The target is Alba, a DNA/RNA-binding protein from Archaea.

Target sequence: MPNNPDNAILIGSKPLMSYVLAVVTQLGNGKKEILIKARGNAISKAVDVAELLKNKFAPGTTIADIKTATEQMKSHDGRDVGVSTIAILIKKPA

Starting nanobody, numbered sequentially along the chain: QVQLQESGGGLVQAGGSLRLSCAASGSILSKNINGWYRQAPGKQREFVAISPEEETYLAGSVKGRFTISRDNAKNTVYLQMNSLEPEDTAVYYCNVFRKMKLYWGQGTQVTVSA

The two are predicted to dock like this:
């Protein structure tokens, strides 16, 4: 799975459509693949973004790979917590 | 290749309405994503309304007040803006995403006075 940060969109608290349109813009500017990344409760939104792109906003793209992991992060109070993550690879057709 | 031209902007009092038009070259509006974006002074461009083929999506700040529509015979996309507020003051741009390419119009100024 590509891990180039300049091809990644990090899913956070913005509205779902903001992320969908960010990916559309990257594709429209010539990017051939985009990595959609999320942690914790943002994972559902990341899947929504990928599905909306494939089915509606960028038909012809594919979900080429999905990876999950656990990352160790610091909570606000400094404790180590394990957080589930996802990375979804979106590609234009060859 | 693809050319977009916005029109219909201007000065309007708060509470008023405007209809923006985006005329496109050729028959490209069907089977594309058509959108309206705006940029207020000192702010980043933000989406206002977007329409993939069969559906419409509106930014939360304009939901219930703005409507995106299209007339494929005239190759034109519209943004109906009702109940305008001073915070809606911005340059409004239309765009088209077609075959993985993004095309922008040059923008039209909307100014909403108190």
């Amino acid at each position: 799975m590509p891990n180039n940060p300049d091809n990644a969109i990090l899913i956070g608290s913005k509205p779902l459509m903001s992320y969908v349109l960010a990916v559309v813009t990257q594709l429209g500017n010539g990017k051939k693949e985009i990595l959609i990344k999320a942690r914790g409760n943002a994972i559902s939104k990341a899947v929504d973004v990928a599905e909306l792109l494939k089915n509606k906003f960028a038909p012809g793209t594919t979900i080429a790979d999905i990876k999950t992991a656990t990352e160790q992060m610091k909570s606000h109070d400094g404790r180590d917590v394990g957080v589930s993550t996802i990375a979804i690879l979106i590609k234009k057709p060859a | 290749q693809v050319q977009l031209q916005e029109s219909g902007g201007g000065l309007v009092q708060a509470g008023g309405s405007l209809r923006l038009s985006c005329a496109a070259s050729g028959s490209i509006l069907s089977k594309n994503i058509n959108g309206w974006y705006r940029q207020a002074p000192g702010k980043q461009r933000e989406f206002v309304a977007i329409s993939p083929e069969e559906e419409t999506y509106l930014a939360g700040s304009v939901k219930g007040r703005f409507t995106i529509s299209r007339d494929n015979a005239k190759n034109t996309v519209y943004l109906q803006m009702n109940s305008l507020e001073p915070e809606d003051t911005a340059v409004y741009y239309c765009n088209v995403f077609r075959k993985m390419k993004l095309y922008w119009g040059q923008g039209t100024q909307v100014t909403v006075s108190a």

All structures and binding outcomes here were computed, and none was measured.

The first step changed Y to L at position 57, in the binder's CDR2. The tyrosine had rested against the target's M17, K56 and F57 and hydrogen-bonded to K56. The predicted grip loosened, and the variant could not be placed reliably on the target. Leucine lacks both the ring and the hydroxyl, and either loss might have mattered.

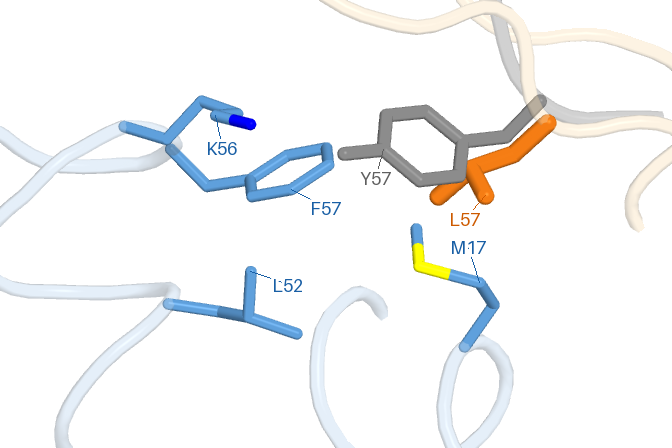
Y to L at position 57, laid onto the earlier pose beside the target's M17, K56 and F57, with the old side chain gray, the new one orange and target residues blue. In every panel, a dashed line is a polar contact in that particular model; the text goes by what most predictions agree on, which may be fewer bonds.

Next came F to L at position 97, in CDR3, where the ring had touched the target's V24, G28 and A58. Relative to the best design so far, predicted binding deteriorated, with no clear binding geometry. Leucine is hydrophobic too, but may have been too small to span that patch.

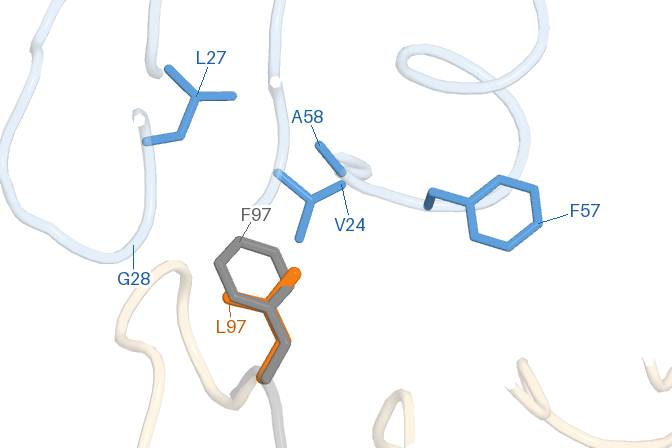
F to L at position 97, with the target's V24, G28 and A58.

The third step took the same phenylalanine, from F to R at position 97. Computed binding was far weaker, and the model settled on no dependable arrangement. Arginine probably brought a charge to a nonpolar spot with nothing to offset it.

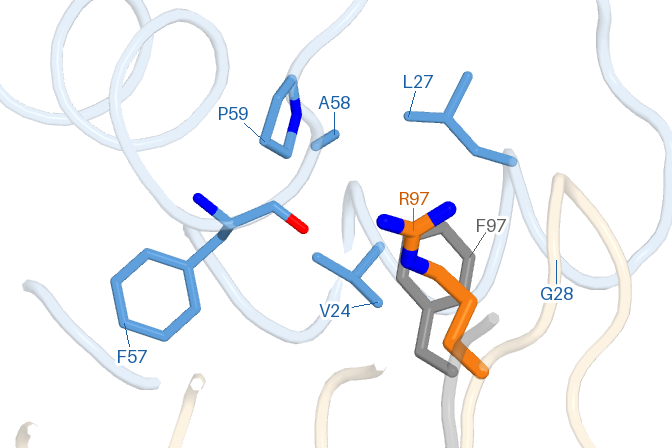
F to R at position 97, laid onto the earlier pose near the target's V24, G28 and A58.

In CDR2, I to A at position 50 trimmed a side chain that had met the target's L21 and F57. The variant was expected to bind about as well as the best design so far, and was not kept. Alanine reached only F57, and other contacts shifted. The binder's E53 gained a salt bridge to the target's K56, its Y57 reached L52 and its W104 reached L21, while its F47, E55 and F97 lost close contact with L21, K56 and G28, respectively. The gains may have offset the losses.

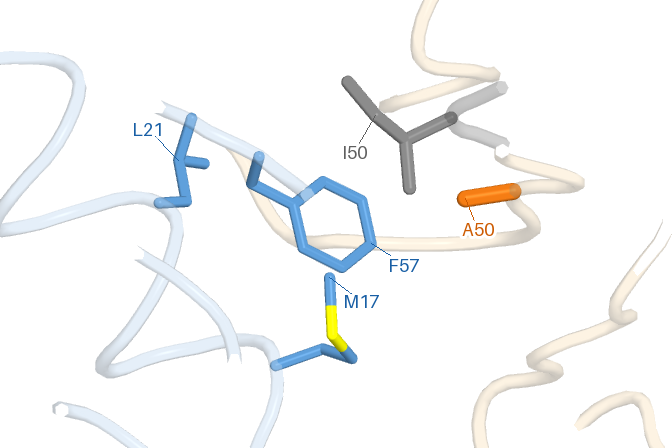
I to A at position 50, with the target's L21 and F57.

The fifth step was L to F at position 102, a CDR3 residue lying against the target's T25 and G28. The modelled grip slackened, leaving the binder's placement uncertain. A rigid ring may have fitted poorly against this stretch of helix.

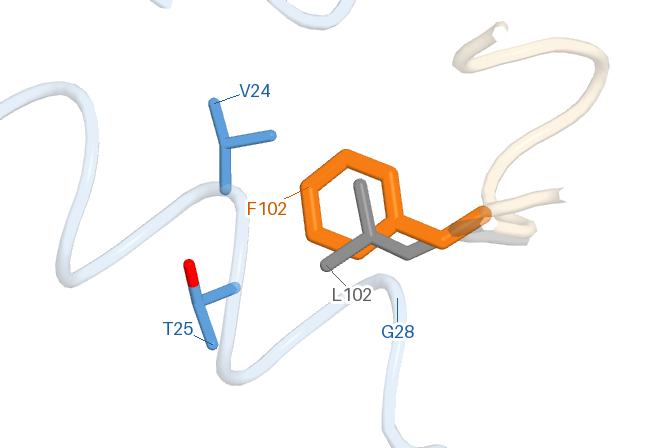
L to F at position 102, with the target's T25 and G28.

Y to W at position 57 again replaced the tyrosine that met the target's M17, K56 and F57. Predicted binding stayed about level, and the tyrosine was retained. Tryptophan kept M17 and F57 and added L52, but gave up K56 and its hydrogen bond. Elsewhere, the binder's L102 gained a backbone hydrogen bond to the target's G28. Set beside the leucine result, this suggested that an aromatic ring mattered more than the hydroxyl.

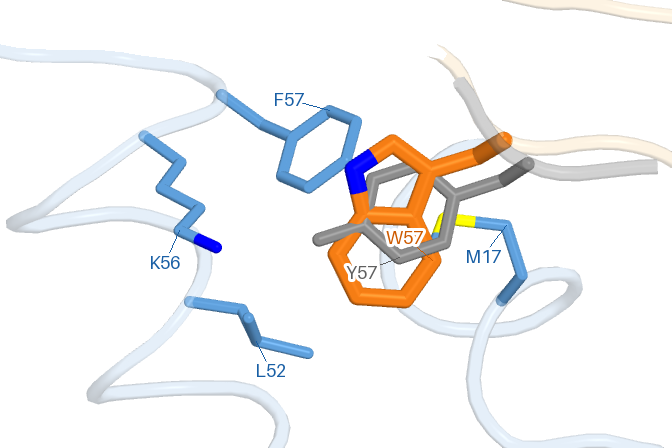
Y to W at position 57, with the target's M17, L52, K56 and F57.

The next mutation, E to T at position 55 in CDR2, removed a glutamate that had leaned on the target's K56 and formed a salt bridge with it. The calculation gave weaker binding and no trustworthy complex. Short, neutral threonine presumably could not replace the charge pairing.

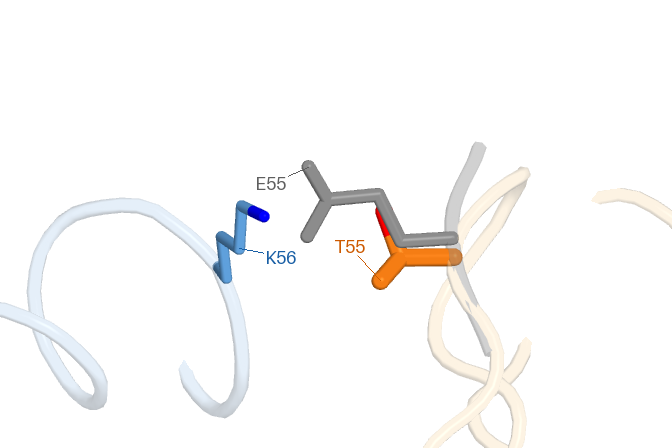
E to T at position 55, with the target's K56.

With I to T at position 50, the isoleucine touching the target's L21 and F57 gave way to a polar residue. This variant was expected to bind less avidly than the best design so far, and its position on the target was unresolved. Since the smaller alanine had been tolerated, the likely problem was a hydroxyl among hydrophobic neighbours.

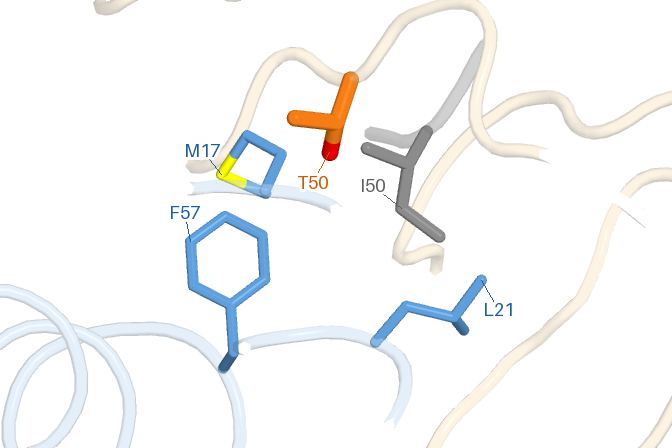
I to T at position 50, with the target's L21 and F57.

The ninth step combined E to N at position 55 with M to T at position 100. The glutamate had paired with the target's K56, and the methionine, in CDR3, had touched its A58 and T61. The predicted hold weakened, with no convincing fit. The lost charge or the shorter side chain at 100 could have been responsible, but the effects could not be separated.

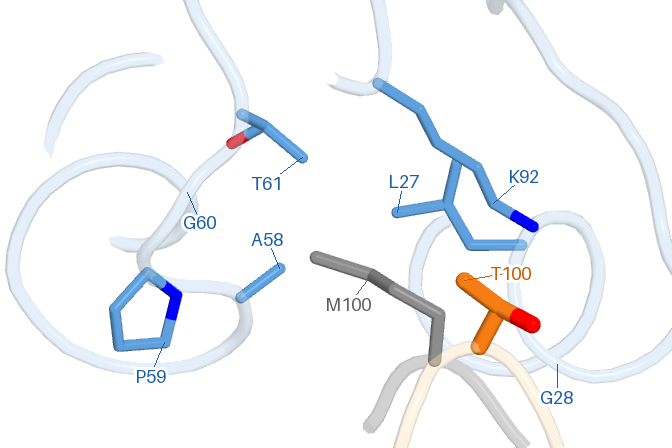
M to T at position 100, laid onto the earlier pose near the target's A58 and T61.

F to G at position 97 then removed the side chain that covered the target's V24, G28 and A58. Predicted binding deteriorated sharply, and no reliable complex emerged. Glycine probably left the patch bare and made the loop floppier.

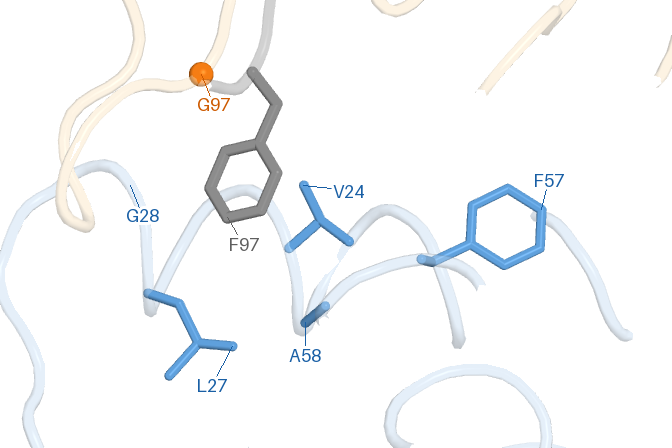
F to G at position 97, laid onto the earlier pose near the target's V24, G28 and A58.

E to W at position 55 put a large ring in place of the salt-bridge partner of the target's K56. Computed binding was weaker, without a well-defined placement. Small and large neutral residues had now both fallen short, pointing to the negative charge as the useful feature.

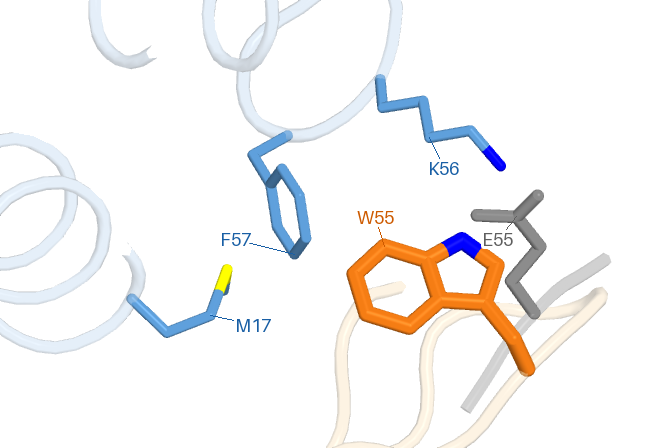
E to W at position 55, with the target's M17, K56 and F57.

The twelfth step, Y to M at position 57, revisited the ring beside the target's M17, K56 and F57. The variant was predicted to bind less well than the best design so far, and its orientation remained unclear. Like leucine, methionine offered a greasy chain where a flat aromatic face seemed to be needed.

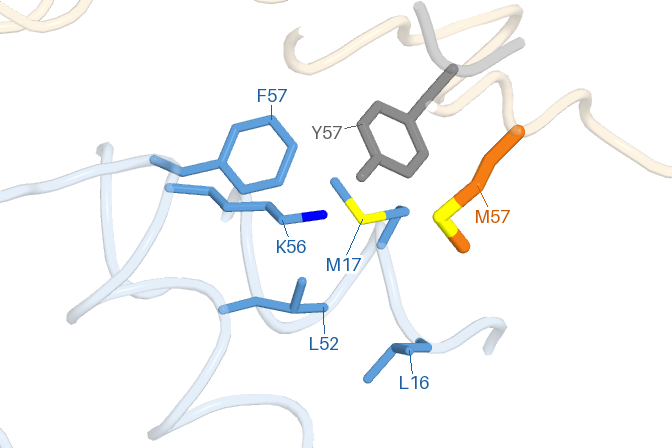
Y to M at position 57, with the target's M17, K56 and F57.

Two mutations followed together: I to L at position 33, in CDR1, and L to I at position 102. The old residue at 33 had touched the target's F57, and the one at 102 its T25 and G28. The predicted grip tightened, and this became the best design so far. The binder's L33 reached V24 as well as F57, while its I102 left T25, stayed against G28 and formed a backbone-to-backbone hydrogen bond with it. Reshaping these side chains may have seated the binder more snugly, though neither mutation could be credited alone.

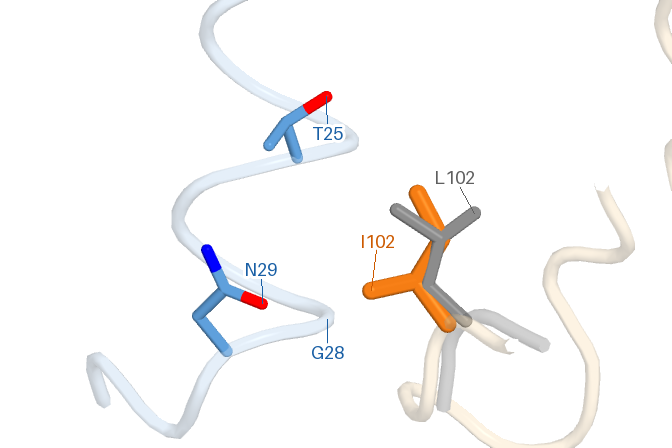
L to I at position 102, with the target's T25 and G28.

On that new background, L to P at position 33 replaced the leucine touching the target's V24 and F57. Modelled binding fell steeply, with no credible docking. Proline has less reach and constrains the backbone, so it may have both lost contacts and distorted CDR1.

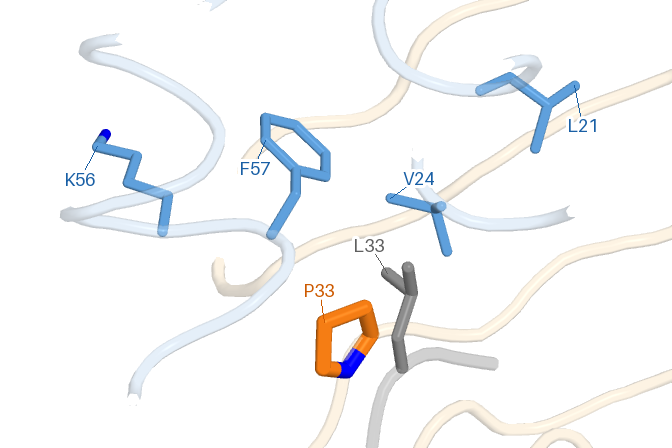
L to P at position 33, with the target's V24 and F57.

F to L at position 97 was then tried again, now that the ring touched the target's L27 along with V24, G28 and A58. Computed binding was far weaker, and the binder could not be positioned with confidence. The penalty was larger than before, perhaps because the ring had more contact to lose.

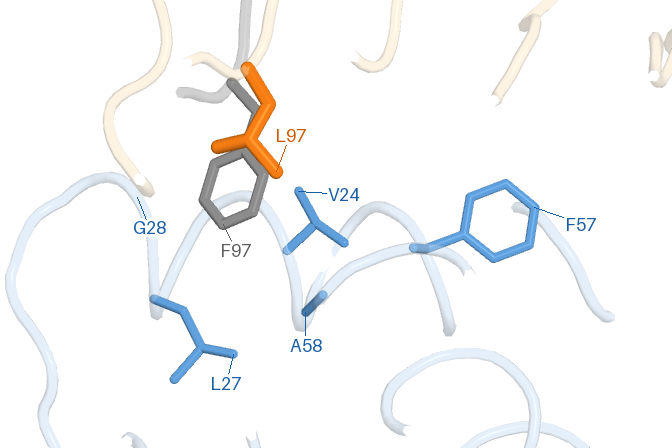
F to L at position 97, with the target's V24, L27, G28 and A58.

K to V at position 101 altered a CDR3 residue that only grazed the target's G28. The variant was expected to bind much like the best design so far, and was not carried forward. Valine also just brushed G28, suggesting that this side chain contributed little.

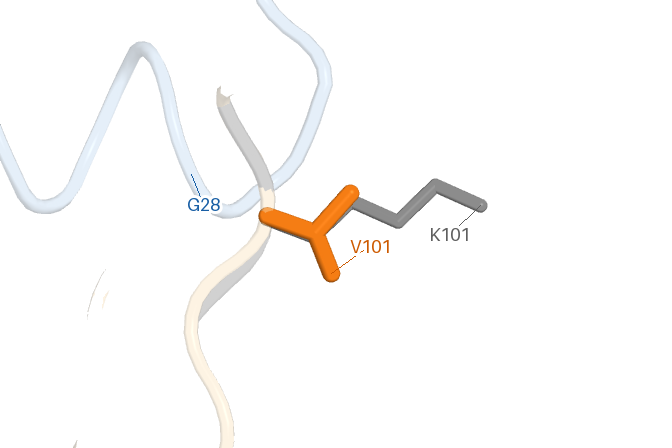
K to V at position 101, with the target's G28.

Next was I to H at position 102, where isoleucine had sat against the target's G28 and shared a backbone hydrogen bond with it. The predicted grip loosened. Histidine touched V24, T25 and G28 and hydrogen-bonded to the backbone of V24, but the G28 bond vanished, and the binder's F97 lost the target's L27 and G28. A ring at 102 again seemed a poor fit, here apparently disturbing its neighbour.

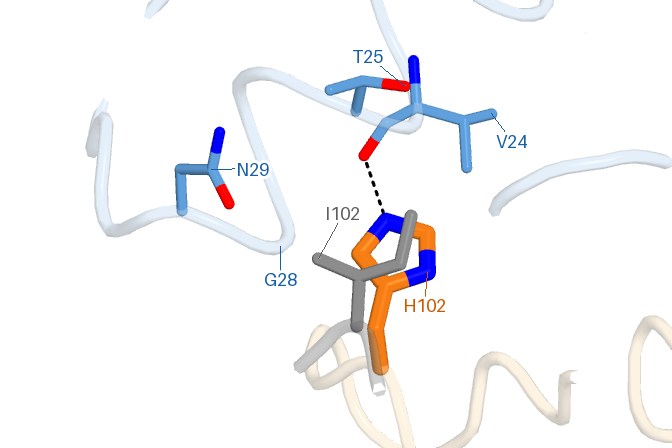
I to H at position 102, with the target's V24, T25 and G28.

M to F at position 100 replaced a methionine that by now touched the target's A58, T61, K92 and P93. Predicted binding improved, making this the best design so far. Phenylalanine kept those partners and added L27 and G60. Its broad ring probably filled the space between the target's helix and loops more completely.

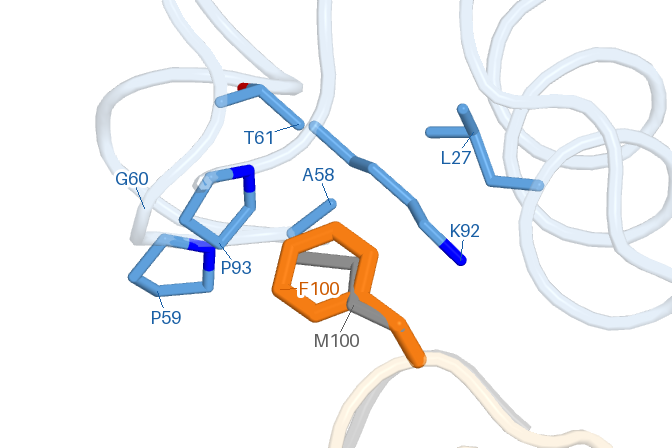
M to F at position 100, with the target's L27, A58, G60, T61, K92 and P93.

In CDR2, P to K at position 52 changed a proline resting against the target's K56 and F57. Computed binding was tighter, and the mutation was kept. Lysine stayed against F57 and hydrogen-bonded to the backbone of K56, while the binder's I50 lost contact with the target's M17 and F57. The new bond near the end of a target helix may have outweighed those losses.

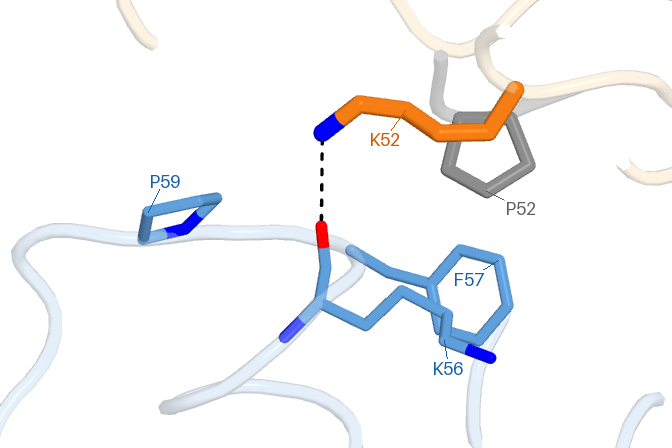
P to K at position 52, with the target's K56 and F57.

That variant was the best overall, carrying I to L at position 33, P to K at 52, M to F at 100 and L to I at 102. It was predicted to bind far better than the starting nanobody, though the modelled interface was only moderately certain.

Final sequence: QVQLQESGGGLVQAGGSLRLSCAASGSILSKNLNGWYRQAPGKQREFVAISKEEETYLAGSVKGRFTISRDNAKNTVYLQMNSLEPEDTAVYYCNVFRKFKIYWGQGTQVTVSA

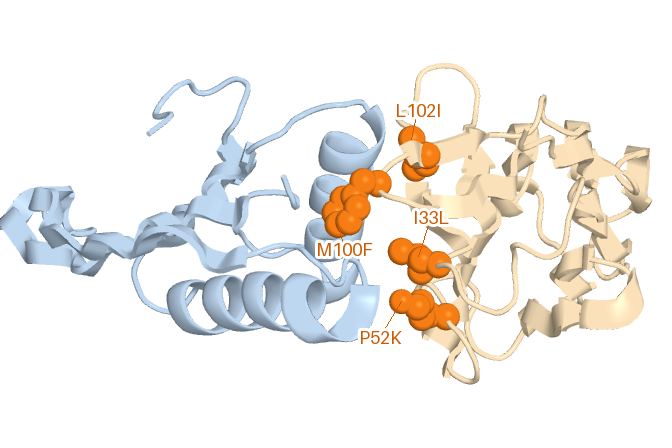
The final complex, with the target pale blue, the binder pale orange and the side chains that differ from the start as orange spheres.

For this target, the predictions favored hydrophobic cover over its helices, with aromatic rings at key sites: phenylalanine at binder position 97 over V24, G28 and A58, phenylalanine at 100 between L27 and the loops, and tyrosine or tryptophan at 57 against M17 and F57. Around these, they favored leucine at 33 together with isoleucine at 102, and a nonpolar residue at 50, while the framework's unvaried F47 covered the target's M17 and L21. The target's K56 was best served by glutamate at 55 for its charge and lysine at 52 for its backbone, and binder position 101 appeared tolerant. The predictions disfavored smaller or charged residues at 97, nonaromatic ones at 57, neutral ones at 55, threonine at 50, proline at 33 and rings at 102.